# A nanobody against a CENP-V/GFA domain protein, residue by residue

The target is a CENP-V/GFA domain-containing protein from Gammaproteobacteria: MSFHGSCLCGKITFAVTEFEPLVGHCHCTMCRKFHGAAFSTFADVKLANFKWLSGAALLKSYQASNNTIRQFCQHCGSSLTFCSSYNSQDNTIEIALAAFDDDINISPDAHIYTDTKVNWLKLNDGLPQYLQYRDSTQENK

The starting binder is a nanobody (VHH): QLQLVESGGGLVQAGGSMRLSCAASRNIKYAVMGWHRQAPGKQRELVAKIFDDITDYADSVKGRFTISRDNTKNTVYLQMNSLKVEDTAVYYCAAQVSAFADAYWGQGTQVTVSS

Predicted complex (target, then binder):
């Protein structure tokens, strides 16, 4: 079964056949700024299960100071992927979960990096809220 | 699979110094490395973390503790100066190798600061 996604303008499309487990909402400052949002949610995917279907020539990359590469559509600005050095070593890529057009069969199970969460959003979904990475100290509500 | 082994803990007098080491079984260059501590009856708390050249510290240790790493030895250090009795805790090394996977943890090393 393939799950399909696209950028806002529709020119870039992709497909995923299987997700890696454990998906989270990341509140770190880089994720917030790259998406212009309170947090971002990425699905971890092995490269063998990921394909660009159309429009890959429109991808533009931003390399952060920590060597993480983030890809977005140069036409519409949609943030689509990130790939850290760990992703490269493990042959995986992170896909913005909100870019899928199909319903997907995986759900986030935690919030991470809540020590840099914006003050104007309250979280009430009942998921664990880790101050840093998964299994760090949880935030008391 | 990543294994972390802490060392360097022990008994030290208040005002003294101590350096903890965390030896990793694999390359840590691209990990978020952290030192955490847990005092009796308290939650485990972040002490310091390092990712690339960026460091961050808990307010209670700023100016006294320094995190550093030696990528050629796959080792992370915590230099602890001007130690206080309230720094007494088990100190744990942690590594985040993927943003969404569970972190790896060492078994901890005891630091006891006597007055």
């Amino acid at each position: 079964m393939s799950f399909h996604g696209s950028c806002l303008c529709g020119k870039i499309t992709f497909a995923v056949t299987e997700f890696e487990p454990l998906v989270g909402h990341c509140h770190c400052t880089m994720c917030r700024k790259f998406h212009g949002a309170a947090f971002s949610t990425f699905a971890d995917v092995k490269l063998a299960n990921f394909k660009w279907l159309s429009g890959a020539a429109l991808l533009k990359s931003y390399q952060a100071s920590n060597n993480t590469i983030r890809q977005f559509c140069q036409h519409c600005g949609s943030s689509l992927t990130f790939c850290s050095s760990y992703n490269s070593q493990d042959n995986t890529i992170e896909i913005a979960l909100a870019a899928f057009d199909d319903d997907i069969n995986i759900s986030p199970d935690a919030h991470i990096y809540t020590d840099t969460k914006v003050n104007w959003l309250k979280l009430n979904d009942g998921l664990p809220q880790y101050l840093q990475y998964r299994d760090s100290t949880q935030e008391n509500k | 699979q990543l294994q972390l082994v802490e060392s360097g803990g022990g008994l030290v007098q208040a005002g003294g110094s101590m350096r903890l080491s965390c030896a990793a079984s694999r390359n840590i260059k691209y990990a978020v490395m952290g030192w955490h501590r847990q005092a009796p009856g308290k939650q485990r708390e972040l002490v310091a973390k390092i990712f690339d050249d960026i460091t961050d510290y808990a307010d209670s240790v700023k100016g006294r503790f320094t995190i550093s790493r030696d990528n050629t030895k796959n080792t992370v250090y915590l230099q602890m100066n001007s130690l206080k009795v309230e720094d007494t805790a088990v100190y744990y090394c942690a590594a985040q190798v993927s943003a969404f996977a569970d972190a790896y943890w060492g078994q901890g090393t005891q630091v006891t600061v006597s007055s």

Numbering runs sequentially along each chain and follows no antibody scheme. Target residues are always marked as such, and all others belong to the binder.

The site can be read in three parts. Strands of the target present F42, F82, I112 and the acidic E94 to the binder's CDR3 loop. A patch around target N66, S85 and Y86 faces CDR1 and CDR2. The target's C-terminal stretch, including Y133, R134 and D135, lies against CDR3 and the framework.

All structures here are predicted, and every statement about binding comes from a computed assessment of their interfaces, with nothing measured. Each variant is compared with the working design, the best so far, which is initially the starting nanobody.

## 1. A99P

A99 sits in CDR3, where its methyl group just reaches target F82 and I112. With proline in its place, predicted binding is reduced, and alanine stays.

The complex cannot be modelled with confidence, so there are no new contacts to read. Proline restricts the backbone and removes its amide hydrogen, which may disturb the shape of the loop.

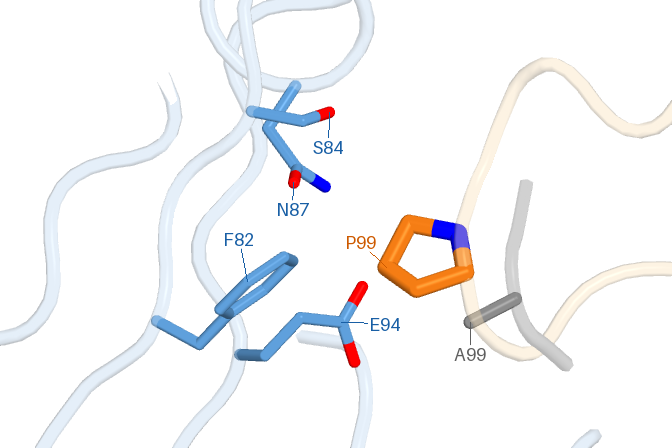
A99P near target F82, S84, N87 and E94, with the old side chain in gray, the new one in orange and target residues in blue. The close-ups each come from a single predicted structure, whose polar contacts are dashed; only those that persist from model to model count as bonds in the text.

## 2. V97W

V97, also in CDR3, rests against target Y86. Its replacement by tryptophan is disfavored by the calculation.

No reliable bound arrangement emerges. One possibility is that the broad, rigid indole cannot be accommodated beside the target's tyrosine ring.

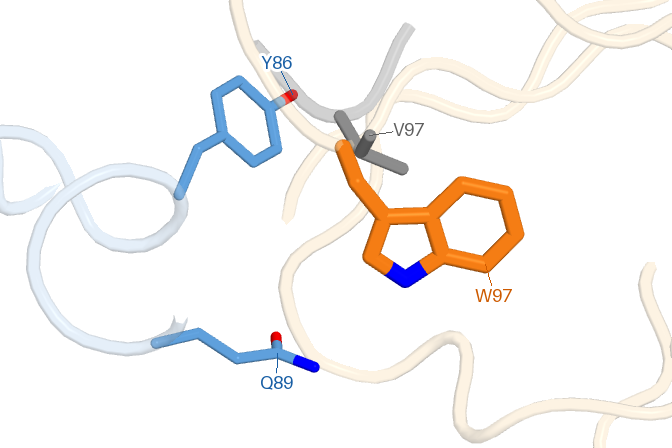
V97W beside target Y86 and Q89.

## 3. A31V

In CDR1, A31 makes only glancing contact with target Y86. Valine here reduces predicted binding, so the starting sequence remains the working design.

The binder's placement is again uncertain. Valine branches right next to the backbone and might crowd either its own loop or the target.

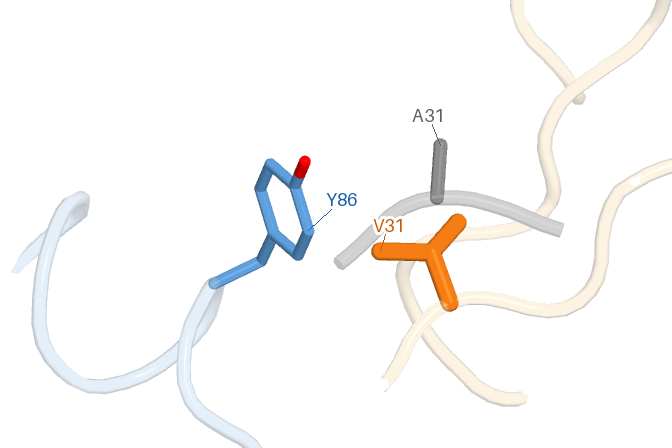
A31V shown with target Y86.

## 4. A99M

This variant gives position 99, where alanine grazes target F82 and I112, a long and flexible side chain. Predicted binding is greatly improved, and A99M enters the working design.

Methionine nestles against target F42 and F82. Elsewhere, Q43 gains a hydrogen bond to target N140, and D102 meets target R134. The likely explanation is reach: methionine can adapt to aromatic surfaces that alanine is too short to cover.

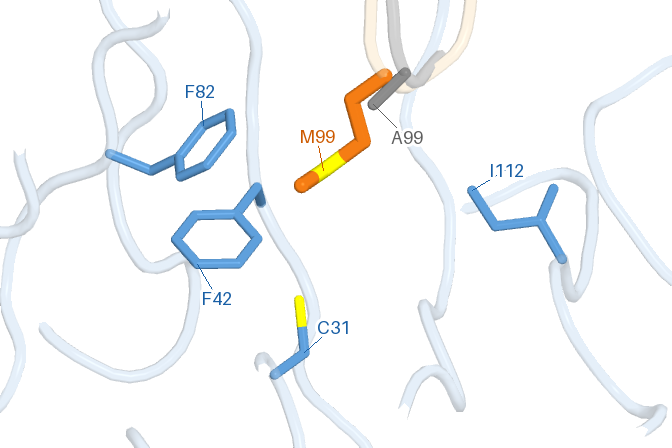
A99M among target C31, F42, F82 and I112.

## 5. Q96I

Q96 in CDR3 forms a hydrogen bond with target Y113 and lies against both that ring and target Y133. The calculation strongly disfavors isoleucine, and glutamine is retained.

There is no dependable model of this complex. Isoleucine's side chain cannot form hydrogen bonds, and its branched shape may also fit poorly against the tyrosines.

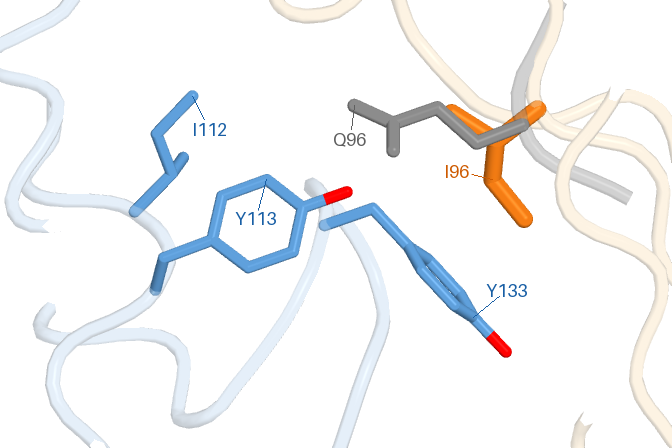
Q96I with target I112, Y113 and Y133.

## 6. A101G

A101 in CDR3 lightly brushes target L22 and R134. When it becomes glycine, predicted binding is improved, and the replacement is carried forward.

Glycine has the same marginal contacts, but others shift. F51 now meets target Y86 and M99 meets target E94, while the Q43 and D102 contacts gained in variant 4 disappear, as does Q96's packing against target Y113. These exchanges do not clearly explain the gain. Glycine may let the loop adopt a more comfortable backbone conformation.

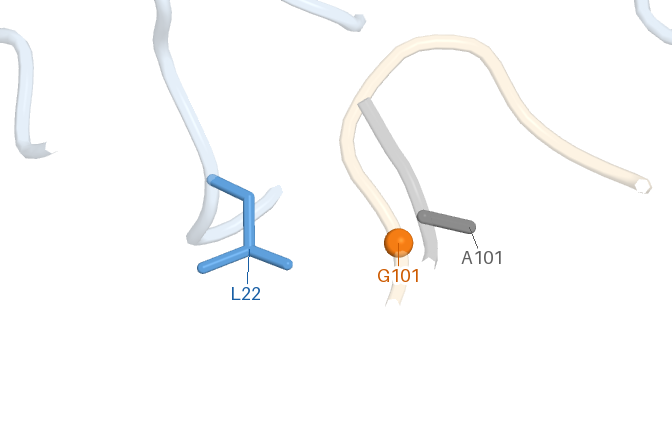
A101G next to target L22.

## 7. S98N

S98 in CDR3 is only just in contact with target Y86. Asparagine, a larger polar residue, is disfavored by the calculation.

N98 engages that tyrosine no more closely, and framework W105 loses its contact with target D135. The local contacts offer no clear cause, though a subtle change in the loop is plausible.

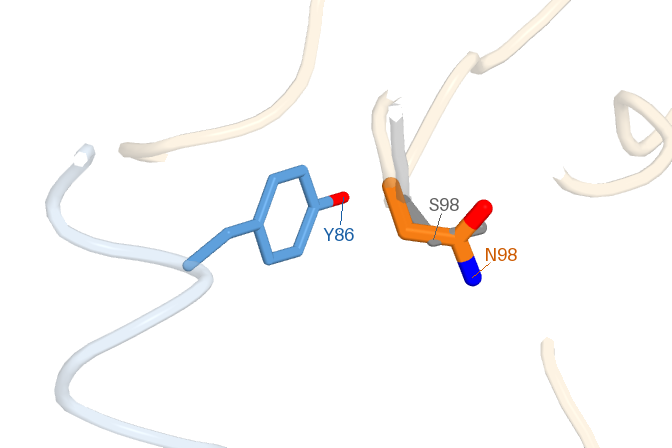
S98N alongside target Y86.

## 8. S98D

The same serine at the edge of target Y86 now becomes aspartate. Predicted binding is reduced, and the working design keeps S98.

The new carboxylate lies near target D90, which is also negative. D52 gains contact with target N66, but F51 parts from target Y86 and W105 from target D135. Repulsion probably contributes. Since neutral asparagine is also disfavored, serine's small size may matter too.

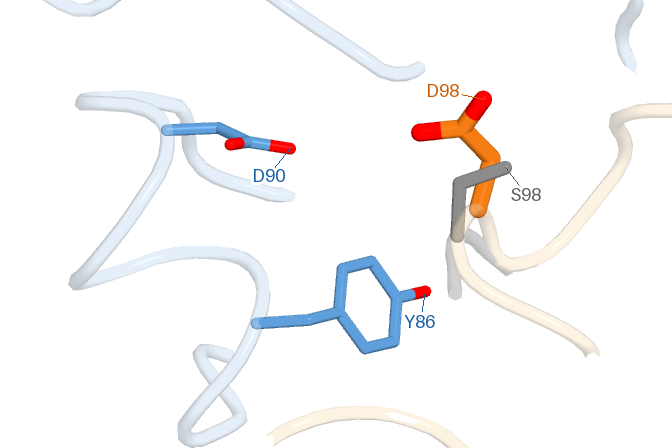
S98D with target Y86 and D90.

## 9. F100D

F100 in CDR3 spreads across target L22, V23, G24, F42 and I112, while its backbone forms a hydrogen bond with target R134. Aspartate sharply reduces predicted binding and is not kept.

The prediction gives no trustworthy placement for the binder. The replacement presumably removes a broad nonpolar contact and puts a charge where shedding water is costly.

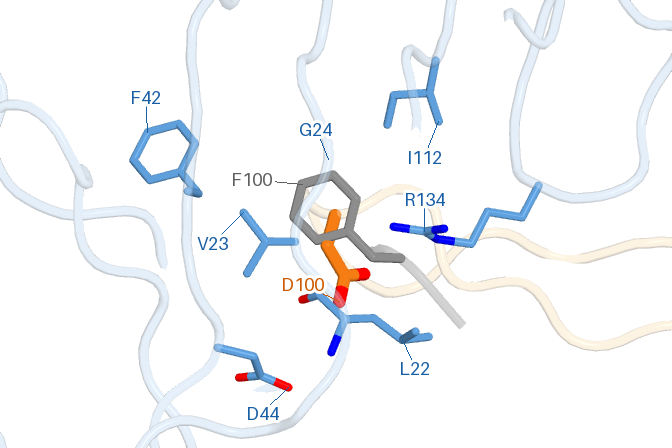
F100D amid target L22, V23, G24, F42, I112 and R134.

## 10. M99R

In the working design, M99 touches target C26, F42, F82, Y86 and E94. Arginine at this position is favored by the calculation and takes methionine's place.

R99 keeps all of these contacts except target C26 and forms a salt bridge with target E94. Another salt bridge appears between D102 and target R134. Arginine seems to suit this mixed pocket because its long side chain can lie against aromatic rings while its positive tip pairs with the acid. That apparently outweighs the nearby positive charge of target R70.

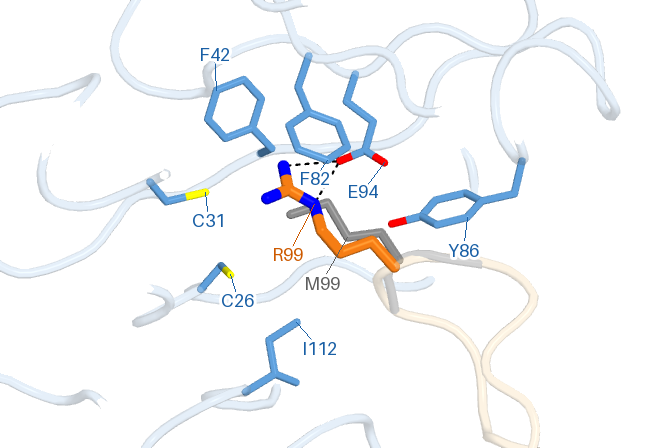
M99R surrounded by target C26, F42, F82, Y86 and E94.

## 11. R99A

Alanine returns to position 99, replacing the arginine that spans the aromatic pocket and pairs with target E94. Predicted binding is reduced, so R99 stays.

A99 still touches target Y86 and E94, and V32 gains contact with target Y133. However, the salt bridge is gone, along with the packing against target F42 and F82. This supports the inference that both length and charge are useful here.

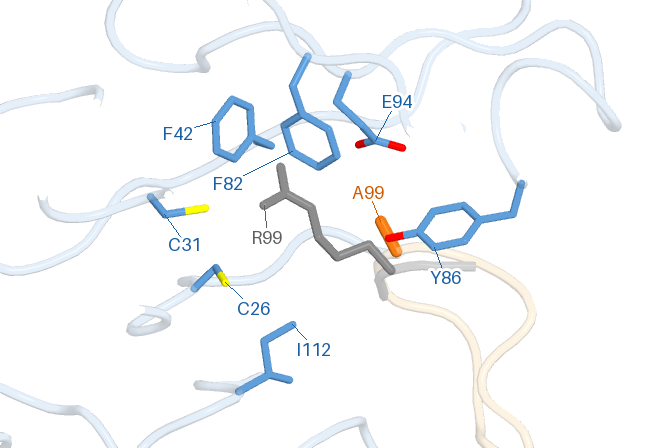
R99A in the pocket of target F42, F82, Y86 and E94.

## 12. A94Y

A94, at the base of CDR3, sits against target Y133. Replacing it with tyrosine is strongly disfavored by the calculation.

Without a confident structure, the cause can only be inferred. Target Y133 is already flanked by H36, Q96 and A103, and there is probably no room for another ring.

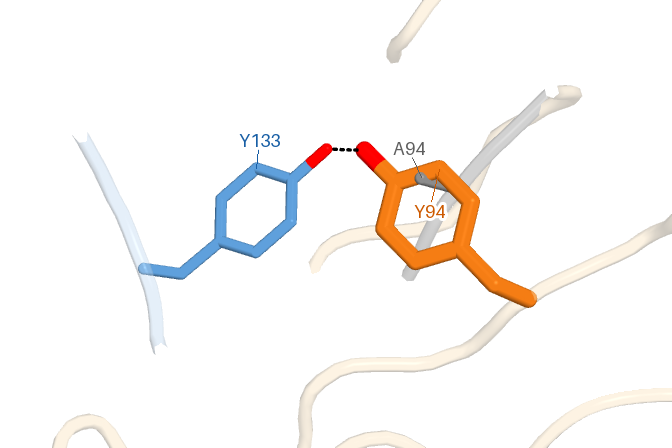
A94Y facing target Y133.

## 13. R99A and F100H

Two CDR3 neighbors change together: R99, the partner of target E94, and F100, which covers target L22 through G24, F42 and I112. The pair reduces predicted binding, and neither replacement is adopted.

A99 touches target F82 and E94. H100 keeps target L22, V23 and the backbone hydrogen bond to target R134, but loses target G24, F42 and I112. Contacts in CDR1 and CDR2 also rearrange. The more polar histidine may cover the patch less well, but R99A is disfavored on its own, so histidine's share is unclear.

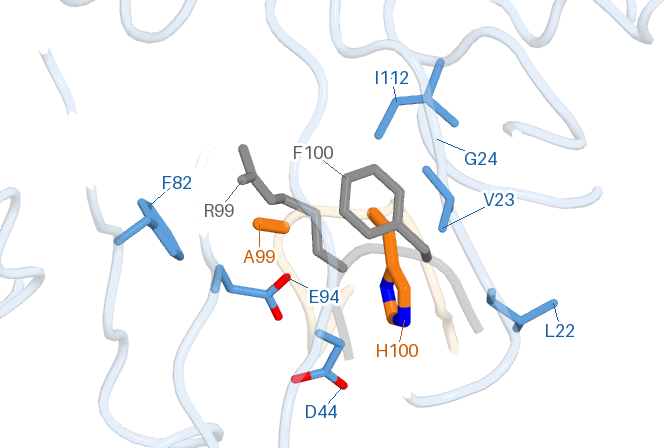
R99A and F100H with target L22, V23, G24, F82, E94 and I112.

## 14. F51Q and I54D

In CDR2, F51 leans on target N66 and Y86, and I54 on target S65 and N66. With both made polar, predicted binding is improved, and both replacements join the working design.

Q51 forms hydrogen bonds with target N66 and S84, and D54 with target S65, while both remain packed against target N66. D52 gains packing against target N67, although D102 loses its salt bridge to target R134. This serine- and asparagine-rich surface probably prefers partners that satisfy its polar groups. The gain belongs to the pair, since neither replacement is tested alone.

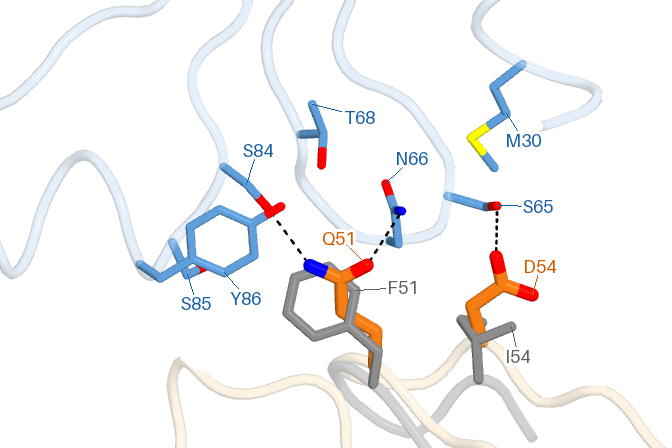
F51Q and I54D near target S65, N66, S84 and Y86.

## 15. V97M

V97 now only skims target Y86 and D90. Methionine leaves predicted binding essentially unchanged, and the working design keeps valine.

M97 makes the same faint contacts, and D52 loses its packing against target N66. The position appears to tolerate a flexible chain, unlike the bulky tryptophan tried earlier, without profiting from the extra length.

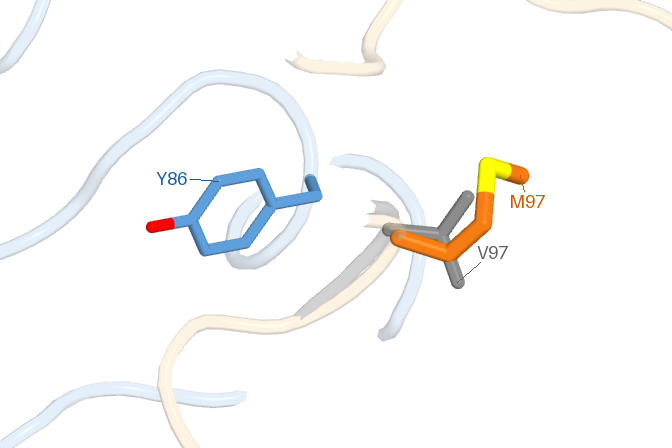
V97M beside target Y86.

## 16. D52Q and Q96V

D52 in CDR2 lies against target N66 and N67 and is hydrogen-bonded to the latter. Q96 in CDR3 touches target Y133 and is hydrogen-bonded to target Y113. The double replacement is disfavored by the calculation and is dropped.

Q52 keeps the packing but bonds to target S85 instead. V96 retains target Y133 and loses target Y113. Among other shifts, R99 loses target F42 and A103 its backbone hydrogen bond to target R134, although D102 regains its salt bridge. A cost at position 96 would agree with Q96I, but the two effects cannot be separated.

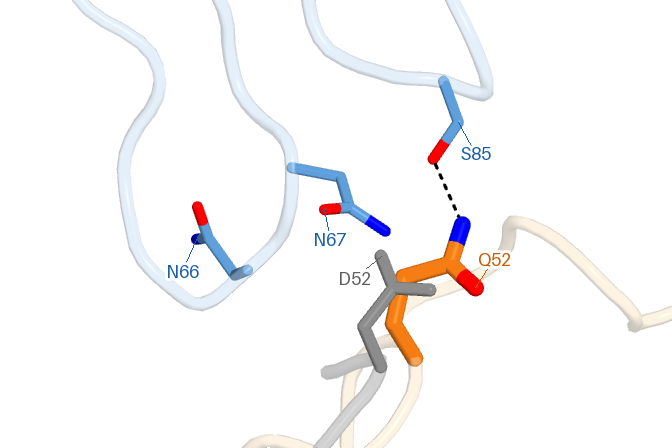
D52Q with target N66, N67 and S85.

## 17. Q51T

Q51 reaches from CDR2 to form hydrogen bonds with target N66 and S84. With threonine, predicted binding is reduced, so glutamine remains.

T51 still touches target N66 but makes neither bond. Polarity alone seems insufficient: the side chain probably also needs the length to reach its partners.

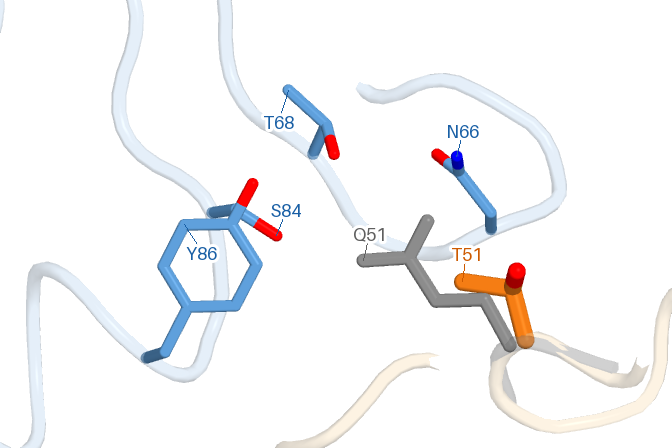
Q51T among target N66, T68, S84 and Y86.

## 18. Y30H and G34V

In CDR1, Y30 rests on target S85 and Q89, while G34 lies at the fringe of target Y133. Together these replacements greatly reduce predicted binding, and neither is kept.

The modelled complex is too uncertain to interpret. Histidine offers a smaller ring, and valine may crowd target Y133 or the binder's own fold. Either or both could be responsible.

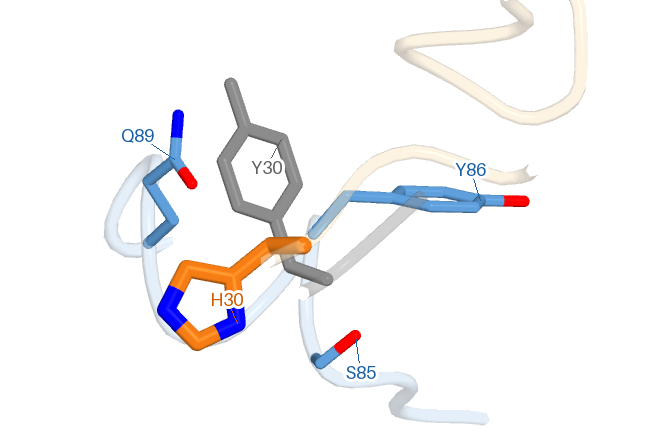
Y30H near target S85, Y86 and Q89.

## The resulting design

The best design is variant 14, which carries F51Q, I54D, A99R and A101G relative to the start. Its predicted binding is greatly improved over the starting nanobody, and its interface is modelled with confidence.

Its sequence is: QLQLVESGGGLVQAGGSMRLSCAASRNIKYAVMGWHRQAPGKQRELVAKIQDDDTDYADSVKGRFTISRDNTKNTVYLQMNSLKVEDTAVYYCAAQVSRFGDAYWGQGTQVTVSS

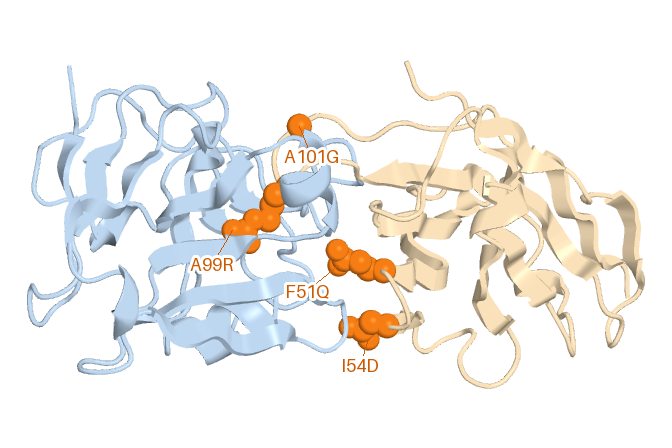
The whole final complex, with the target in pale blue, the binder in pale orange and side chains that differ from the start as orange spheres.

## What this target wants from a binder

In CDR3, the predictions favor a long side chain at 99, with arginine the best of those tried, lying against target F42 and F82 and pairing with target E94. Beside it they favor phenylalanine at 100 over the nonpolar patch, followed by glycine at 101. In CDR2 they favor polar side chains with suitable reach: Q51, D52 and D54 together form hydrogen bonds with target S65, N66, N67 and S84.

The modelled interface also surrounds target Y133 with H36, A94, Q96, A103 and W105, with a small residue preferred at 94 and a hydrogen-bonding glutamine at 96. Framework Q43, R44 and L46 hold more of the target's C-terminal stretch, and Y30 covers target S85 and Q89, though none of these is varied alone.

The calculation argues against added bulk at 31 and 94, tryptophan at 97, asparagine or aspartate at 98, and Y30H combined with G34V. It also disfavors proline or alanine at 99, an acid at 100, and replacements that give up the hydrogen bonds at 51 or 96.